Side-chain swaps in an antibody Fv directed at a putative pyridoxamine 5'-phosphate oxidase domain

A site that mixes an acidic loop with arginines, exposed backbone and hydrophobic side chains asks a binder to cover nonpolar surface without stranding polar groups. Here the site belonged to a pyridoxamine 5'-phosphate oxidase putative domain-containing protein from Actinomycetota. All structures and binding effects below were computed, not measured.

Target sequence: MLVTTDPGPHAIPVSWPVRAGDRQILLSLKFDRGSLARLRERPQVALLILGGGNVALCARGTARVIAEQMPDAADYVAVRIDVEAIDDHRQSAFAVAGGIQRTVLDPAELHALEGRVNTLRAWADGQN

Starting Fv: VH: QVQLVQSGAEVKKPGASVKVSCKAFGYTFEYPFVHWVRQAPGQGLEWVGWILYIFGNTNYAQKFQGRVTMTRDTSISTAYMELSRLRSDDTAVYYCARSINGRRDFAIWGQGTMVTVSS VL: DIQMTQSPSSVSASVGDRVTIACRASESVSKLLNWYQQRPGKAPQLLIYAASNLQSGVPSRFSGSGSGTDFTLTINSLQPEDFATYYCQQSKSFSRTFGGGTKLEIK

Backbone model:
Amino acid sequence: MLVTTDPGPHAIPVSWPVRAGDRQILLSLKFDRGSLARLRERPQVALLILGGGNVALCARGTARVIAEQMPDAADYVAVRIDVEAIDDHRQSAFAVAGGIQRTVLDPAELHALEGRVNTLRAWADGQN
Amino acid sequence: QVQLVQSGAEVKKPGASVKVSCKAFGYTFEYPFVHWVRQAPGQGLEWVGWILYIFGNTNYAQKFQGRVTMTRDTSISTAYMELSRLRSDDTAVYYCARSINGRRDFAIWGQGTMVTVSS
Amino acid sequence: DIQMTQSPSSVSASVGDRVTIACRASESVSKLLNWYQQRPGKAPQLLIYAASNLQSGVPSRFSGSGSGTDFTLTINSLQPEDFATYYCQQSKSFSRTFGGGTKLEIK
Repeated sequence: MLVTTDPGPHAIPVSWPVRAGDRQILLSLKFDRGSLARLRERPQVALLILGGGNVALCARGTARVIAEQMPDAADYVAVRIDVEAIDDHRQSAFAVAGGIQRTVLDPAELHALEGRVNTLRAWADGQN
Repeated sequence: QVQLVQSGAEVKKPGASVKVSCKAFGYTFEYPFVHWVRQAPGQGLEWVGWILYIFGNTNYAQKFQGRVTMTRDTSISTAYMELSRLRSDDTAVYYCARSINGRRDFAIWGQGTMVTVSS
Repeated sequence: DIQMTQSPSSVSASVGDRVTIACRASESVSKLLNWYQQRPGKAPQLLIYAASNLQSGVPSRFSGSGSGTDFTLTINSLQPEDFATYYCQQSKSFSRTFGGGTKLEIK
């Protein structure tokens, strides 16, 4: 979940953030998302991650556009979050067993998403 | 603040190649696409292609596939366009252009490079 | 590729006139449509980005409108320095297709 602040706080789900090196997260956003316009005005963002293996954290940092158009997805913009702080939200009494689960309604859109993620992973690996 | 300065005019014979450079000056915190646009004398603007400066991905207009190569040298803030197997109808001013703030426009243009192809 | 059609190809007008230039895309480009001005012997200059946003330093007499396939550049109160050729350009696809241009001549 990506959180932006212009004017007030806004939160959107994001499909597949990709870790890049030690302190960077890559993600893609459709070009017309309100959160994209907001992070251009105020680049301070937070990314809440809940997932299997007891992943419960908020990454706070600065977002910037690193590709105004993804080379394999014309309607998508690539964004990098430079992580400045991590808030650990794990609890002793409960472990997060999984994130939000989604049912695939359109397999072609899943394939397209996987393609964008593979591009982001390739860029992340090339930076290392 | 950001300026694009291109290499000087070129005169070439048919069948030769030309390589035009585009050097960025001034501060920028983003890594936009670098676009190349040409304009034949008395004609309109024609998009040649783009290079995603940091990662090196390219996309060329179909007309130039197989004849154009776009590269960059990030250590000197310079992008290049090479056009091979030149013909007289490649005579044009060639511009480099880029956006600001990750936008999809051409807010910043180089001064242009005249390439003349004649026998 | 997305085809961009501009009309008219040329227009004559007087100082102080209101001029409109149309641009049509062969398929929807959403709001991803830019306008450029090119004076003779000069590089093009951005006027309007994303259909309606005025580039910094561009006079307020210029405005853009439209979405999807049909776009308009408007010049209110035409000035002598507005003698130029105007180009639209889509940025929705992987390419950056330009319109054919509109030459504005001052009477």

Residues were numbered sequentially along each chain, not by an antibody convention.

1. The first round combined heavy-chain N101W with light-chain S30V + S93Y. The backbones of heavy-chain Asn101 and light-chain Ser93 had hydrogen-bonded to target Arg40 and Gln69, respectively, and light-chain Ser30 had rested against target Phe31. Modeling suggested a large loss of affinity, so the starting Fv remained the current lead. No reliable pose emerged to show which swap was responsible.

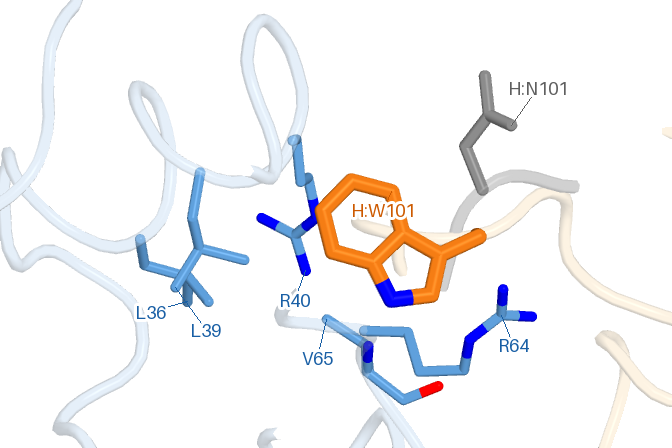
Heavy-chain N101W laid onto the earlier pose, with the old side chain gray, the new one orange, and target residues including Leu39, Arg40 and Arg64 blue. Dashes in these pictures mark polar contacts in a single prediction; the text goes by what most predictions agree on, which may be fewer bonds.

2. Heavy-chain P32G replaced a CDR-H1 proline that only grazed target Glu68. The predicted result was an improvement in binding, and the variant became the current lead. Gly32 formed a backbone-to-backbone hydrogen bond with target Ile66, plausibly because glycine supplies the amide hydrogen and flexibility that proline lacks. Elsewhere, heavy-chain Arg104 reached target Phe31, while heavy-chain Trp50 and Ser99 released target Pro71 and Glu68.

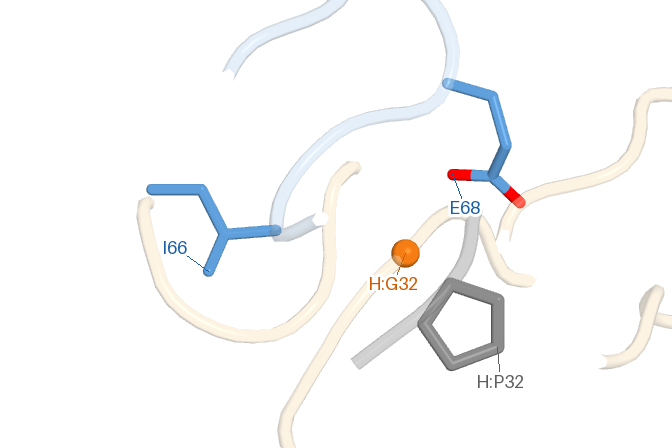
Heavy-chain P32G beside target Ile66 and Glu68.

3. Heavy-chain F33W enlarged a ring that lay against target Glu68 and Gln69, at a position whose backbone bonded to Glu68. The variant was rated a probably much worse binder than the current lead and was dropped. Trp33 kept those contacts, but heavy-chain Gly32 lost its bond to target Ile66. The bulkier indole may have crowded CDR-H1, although that bond alone need not explain the loss.

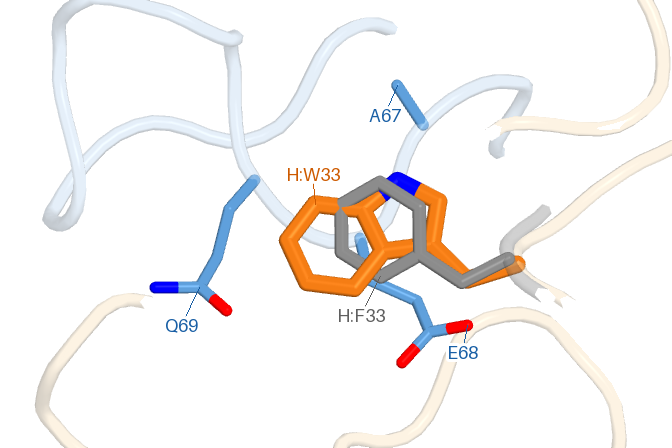
Heavy-chain F33W with target Ala67, Glu68 and Gln69.

4. Heavy-chain Y31I accompanied light-chain L32M + K92H. Heavy-chain Tyr31 had covered target Arg64, Ile66 and Arg80, hydrogen-bonding to the last; light-chain Leu32 had touched target Phe31, and light-chain Lys92 had paired with target Asp75. Our calculations indicated that the set strongly disfavored complex formation, and it was discarded. Heavy-chain Ile31 scarcely reached target Ile66. Light-chain Met32 still met target Phe31, while light-chain His92 made a backbone bond to target Gln69 but no salt bridge. Losing the aromatic cover, the charge pair or both could have been responsible.

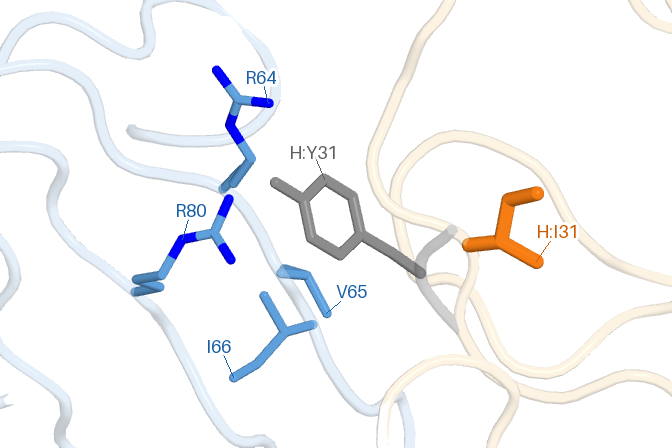
Heavy-chain Y31I with target Arg64, Ile66 and Arg80.

5. Heavy-chain R104T shortened a CDR-H3 residue that leaned on target Phe31 and Gln69 and bonded to the backbone of target Ala74. Through this swap, predicted affinity fell sharply, and the current lead stood. The complex could not be modeled with confidence, but threonine was presumably too short to replace arginine's contacts.

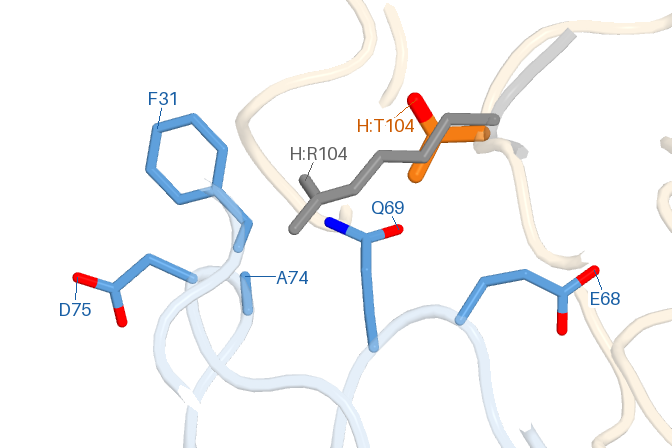
Heavy-chain R104T with target Phe31, Gln69 and Ala74.

6. Heavy-chain F33E put an acid in place of the ring lying on target Glu68 and Gln69. Modeling suggested that the binder lost much of its affinity, and the swap was not kept. Glu33 hydrogen-bonded to the backbone of both residues but brought its charge close to that of target Glu68. Repulsion and the cost of desolvating a carboxylate probably outweighed the added bonds.

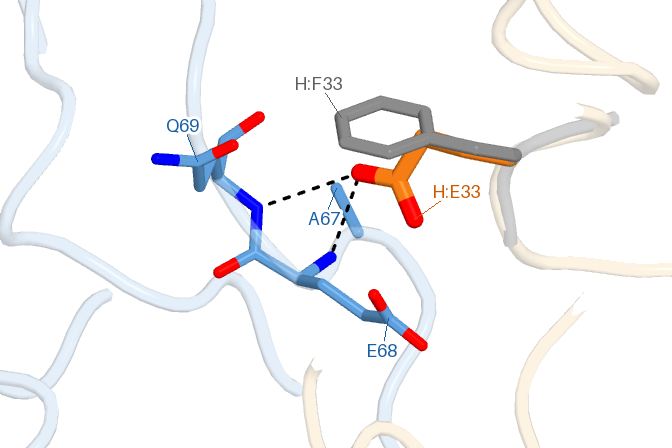
Heavy-chain F33E with target Ala67, Glu68 and Gln69.

7. Light-chain S91R lengthened a CDR-L3 residue that just brushed target Gln69. Were the binder to take on this swap, the expected result would be a severe loss of binding, so serine stayed. No dependable pose was found; arginine may simply have lacked room.

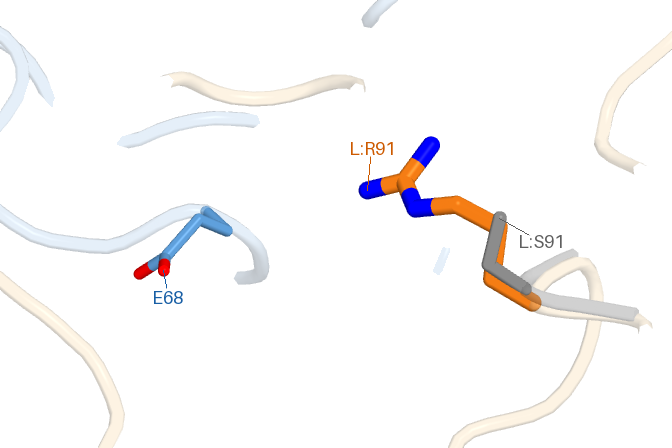
Light-chain S91R laid onto the earlier pose, near target Glu68.

8. Light-chain L32K introduced a charge where the CDR-L1 leucine lay against target Phe31. This was predicted to be a far worse binder and was set aside. Its placement was uncertain, although an ammonium group would plausibly suit that nonpolar contact less well than leucine.

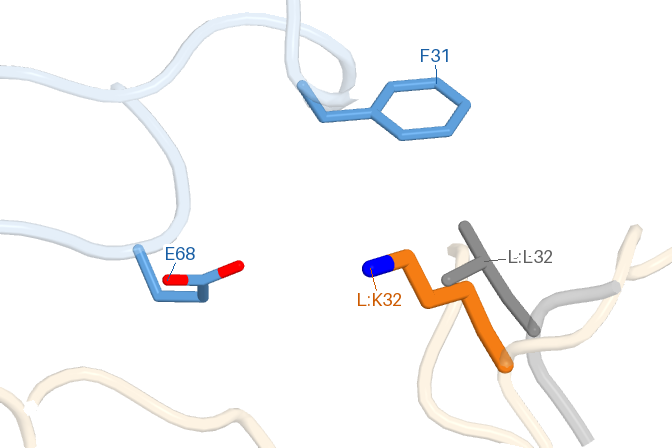
Light-chain L32K with target Phe31 and Glu68.

9. Heavy-chain N57H altered a CDR-H2 residue that touched target Pro71 and hydrogen-bonded to target Trp123. Our calculations indicated that the swap favored complex formation, and it joined P32G in the current lead. His57 preserved both interactions and also packed against Trp123, though heavy-chain Arg104 left target Phe31. The imidazole probably helped by adding a flat surface while remaining able to hydrogen-bond.

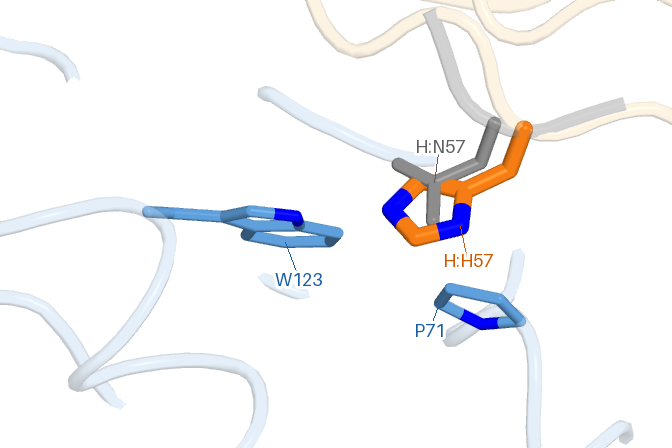
Heavy-chain N57H with target Pro71 and Trp123.

10. Heavy-chain H57E was combined with light-chain K92S + F94W. Heavy-chain His57 had engaged target Pro71 and Trp123, light-chain Lys92 had met target Phe31 and Asp75, and light-chain Phe94 had spanned target Gln69 and Pro71 through Ala74. With these swaps, computed affinity fell steeply, and none was retained. Without a trustworthy pose the cause stayed open, although adding an acid and removing a base seemed ill suited to an acidic loop.

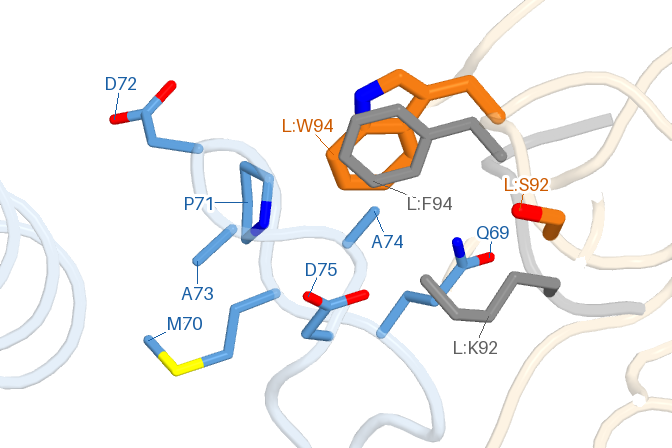
Light-chain K92S + F94W along the target loop from Gln69 to Asp75.

11. Heavy-chain Y31W exchanged the ring that covered target Arg64, Ile66 and Arg80 and bonded to Arg80. Modeling suggested that the binder roughly retained its affinity, and the current lead kept tyrosine. Trp31 covered the same residues without the hydrogen bond, implying that a broad aromatic face mattered more than the hydroxyl.

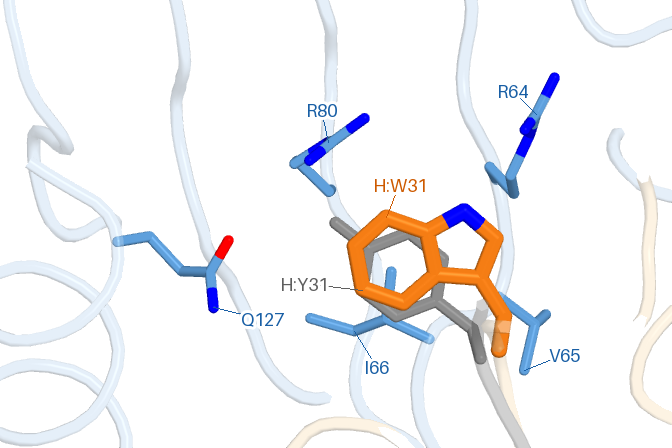
Heavy-chain Y31W with target Arg64, Ile66 and Arg80.

12. Heavy-chain I54F changed a CDR-H2 residue with no persistent target contact. The predicted result was essentially no change in binding, and the swap was not adopted. Phe54 likewise found no stable partner. Heavy-chain Gly32 lost its bond to target Ile66, suggesting that this bond was not indispensable.

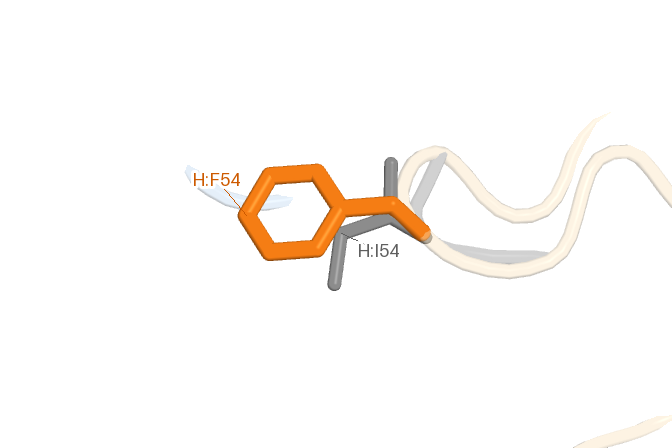
Heavy-chain I54F, with no target residue near enough to be drawn.

13. Heavy-chain F33L + I54F + F55A changed two loops together. Phe33 had lain on target Glu68 and Gln69, Ile54 had lacked a partner, and Phe55 had covered target Ile66 and Trp123. The variant was rated a probably better binder and became the current lead. Heavy-chain Phe54 now covered target Ile66 and Trp123, with neighboring Ala55 still touching the tryptophan. Heavy-chain Leu33 kept the packing and backbone bond to target Glu68, and heavy-chain Trp50 and Ser99 regained target Pro71 and Glu68. Removing the ring at 55 may have made room for one at 54, but no single swap could be credited.

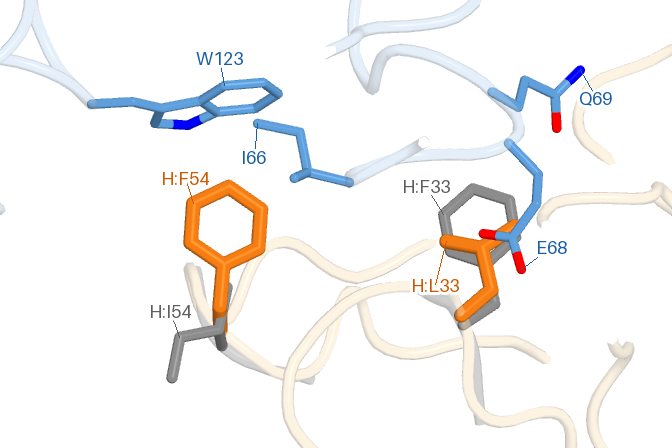
Heavy-chain F33L + I54F with target Ile66, Glu68, Gln69 and Trp123.

14. Heavy-chain H57I + R103K accompanied light-chain F94Y. Heavy-chain His57 had contacted target Pro71 and Trp123, heavy-chain Arg103 had skimmed target Arg40 and Glu68, and light-chain Phe94 had lain along the acidic loop. Our calculations indicated that the combination disfavored complex formation, and it was dropped. Heavy-chain Lys103 met target Arg40, and light-chain Tyr94 bonded to the target backbone from Met70 to Ala74. Heavy-chain Ile57 kept its packing, but target Trp123 lost both that position's hydrogen bond and its contact with heavy-chain Ala55. These losses may have outweighed the gains.

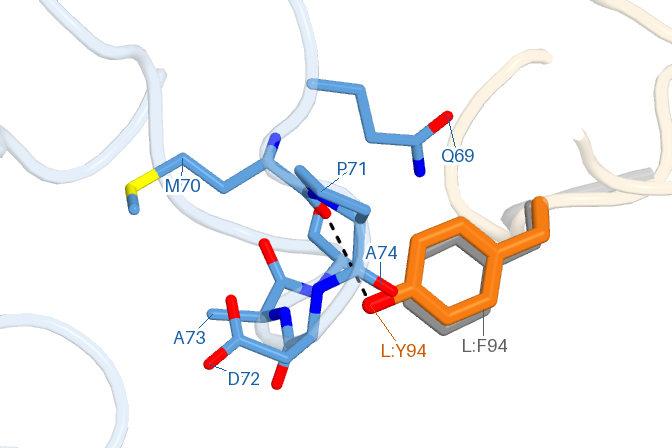
Light-chain F94Y beside target Gln69 through Ala74.

15. Light-chain F94L removed the ring spanning target Gln69 and Pro71 through Ala74. Predicted affinity held about steady, and the current lead was unchanged. Leu94 touched only target Gln69 and Ala74, so a smaller hydrophobic contact apparently sufficed.

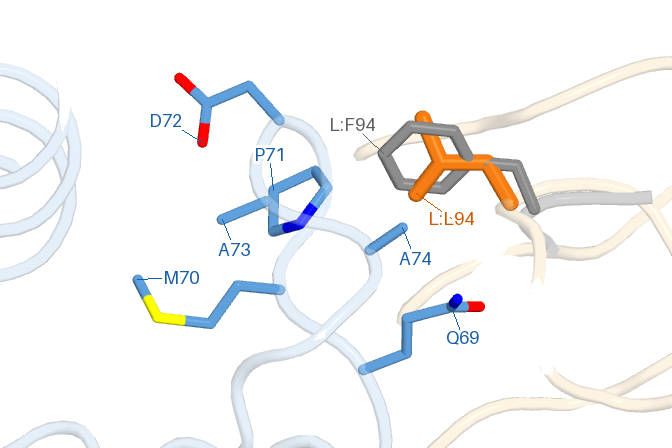
Light-chain F94L beside target Gln69 through Ala74.

16. Heavy-chain Y31F + L52F was paired with light-chain F94S. Heavy-chain Tyr31 had engaged target Arg64, Ile66 and Arg80, heavy-chain Leu52 had touched target Ala67 and Trp123, and light-chain Phe94 had covered the acidic loop. Modeling suggested a large loss of affinity, and the swaps were rejected. No credible pose was available to explain it; crowding at heavy-chain 52 and lost hydrophobic surface at light-chain 94 were both possible.

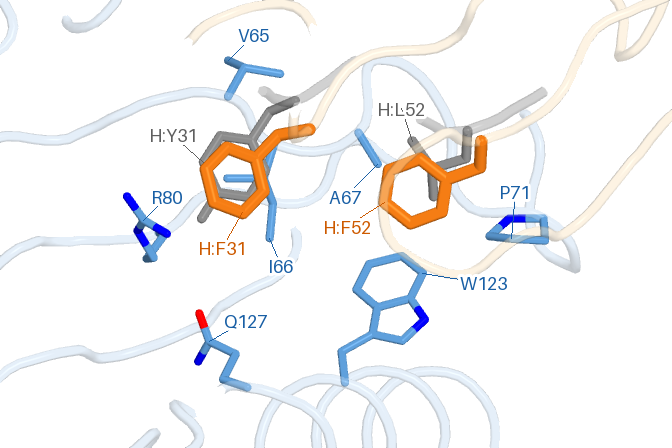
Heavy-chain Y31F + L52F with target Ile66, Ala67, Arg80 and Trp123.

The best design overall came from round 13 and carried heavy-chain P32G + F33L + I54F + F55A + N57H. It was predicted to bind far better than the starting Fv, with a confidently modeled interface.

Final Fv: VH: QVQLVQSGAEVKKPGASVKVSCKAFGYTFEYGLVHWVRQAPGQGLEWVGWILYFAGHTNYAQKFQGRVTMTRDTSISTAYMELSRLRSDDTAVYYCARSINGRRDFAIWGQGTMVTVSS VL: DIQMTQSPSSVSASVGDRVTIACRASESVSKLLNWYQQRPGKAPQLLIYAASNLQSGVPSRFSGSGSGTDFTLTINSLQPEDFATYYCQQSKSFSRTFGGGTKLEIK

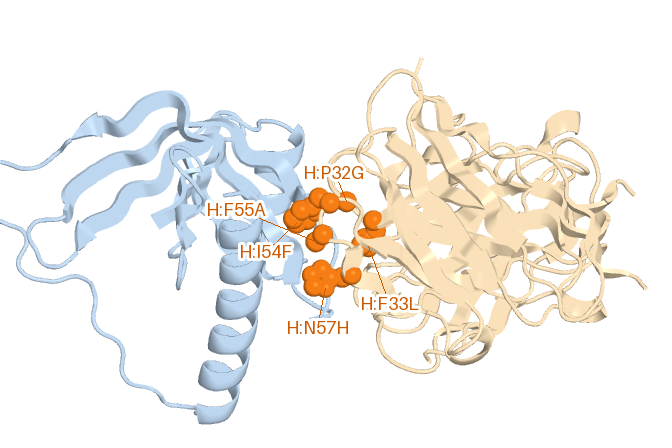
The final complex, with the target pale blue, the binder pale orange and side chains differing from the start as orange spheres.

On the heavy chain, the predictions favored an aromatic residue at 31 over target Arg64, Ile66 and Arg80, glycine at 32, and a moderately sized hydrophobe at 33 beside target Glu68. Around target Trp123 they favored heavy-chain His57, which both packed and hydrogen-bonded, and heavy-chain Phe54 with Ala55, a pair tested only alongside Leu33. The preferred interface also kept the long reach of heavy-chain Arg104, light-chain Leu32 on target Phe31, and light-chain Lys92 opposite target Asp75, although the lysine was never swapped alone. Either phenylalanine or leucine served at light-chain 94. The predictions disfavored tryptophan or glutamate at heavy-chain 33, shortening heavy-chain 104 to threonine, and long cationic side chains at light-chain 32 or 91, despite the acidic loop nearby.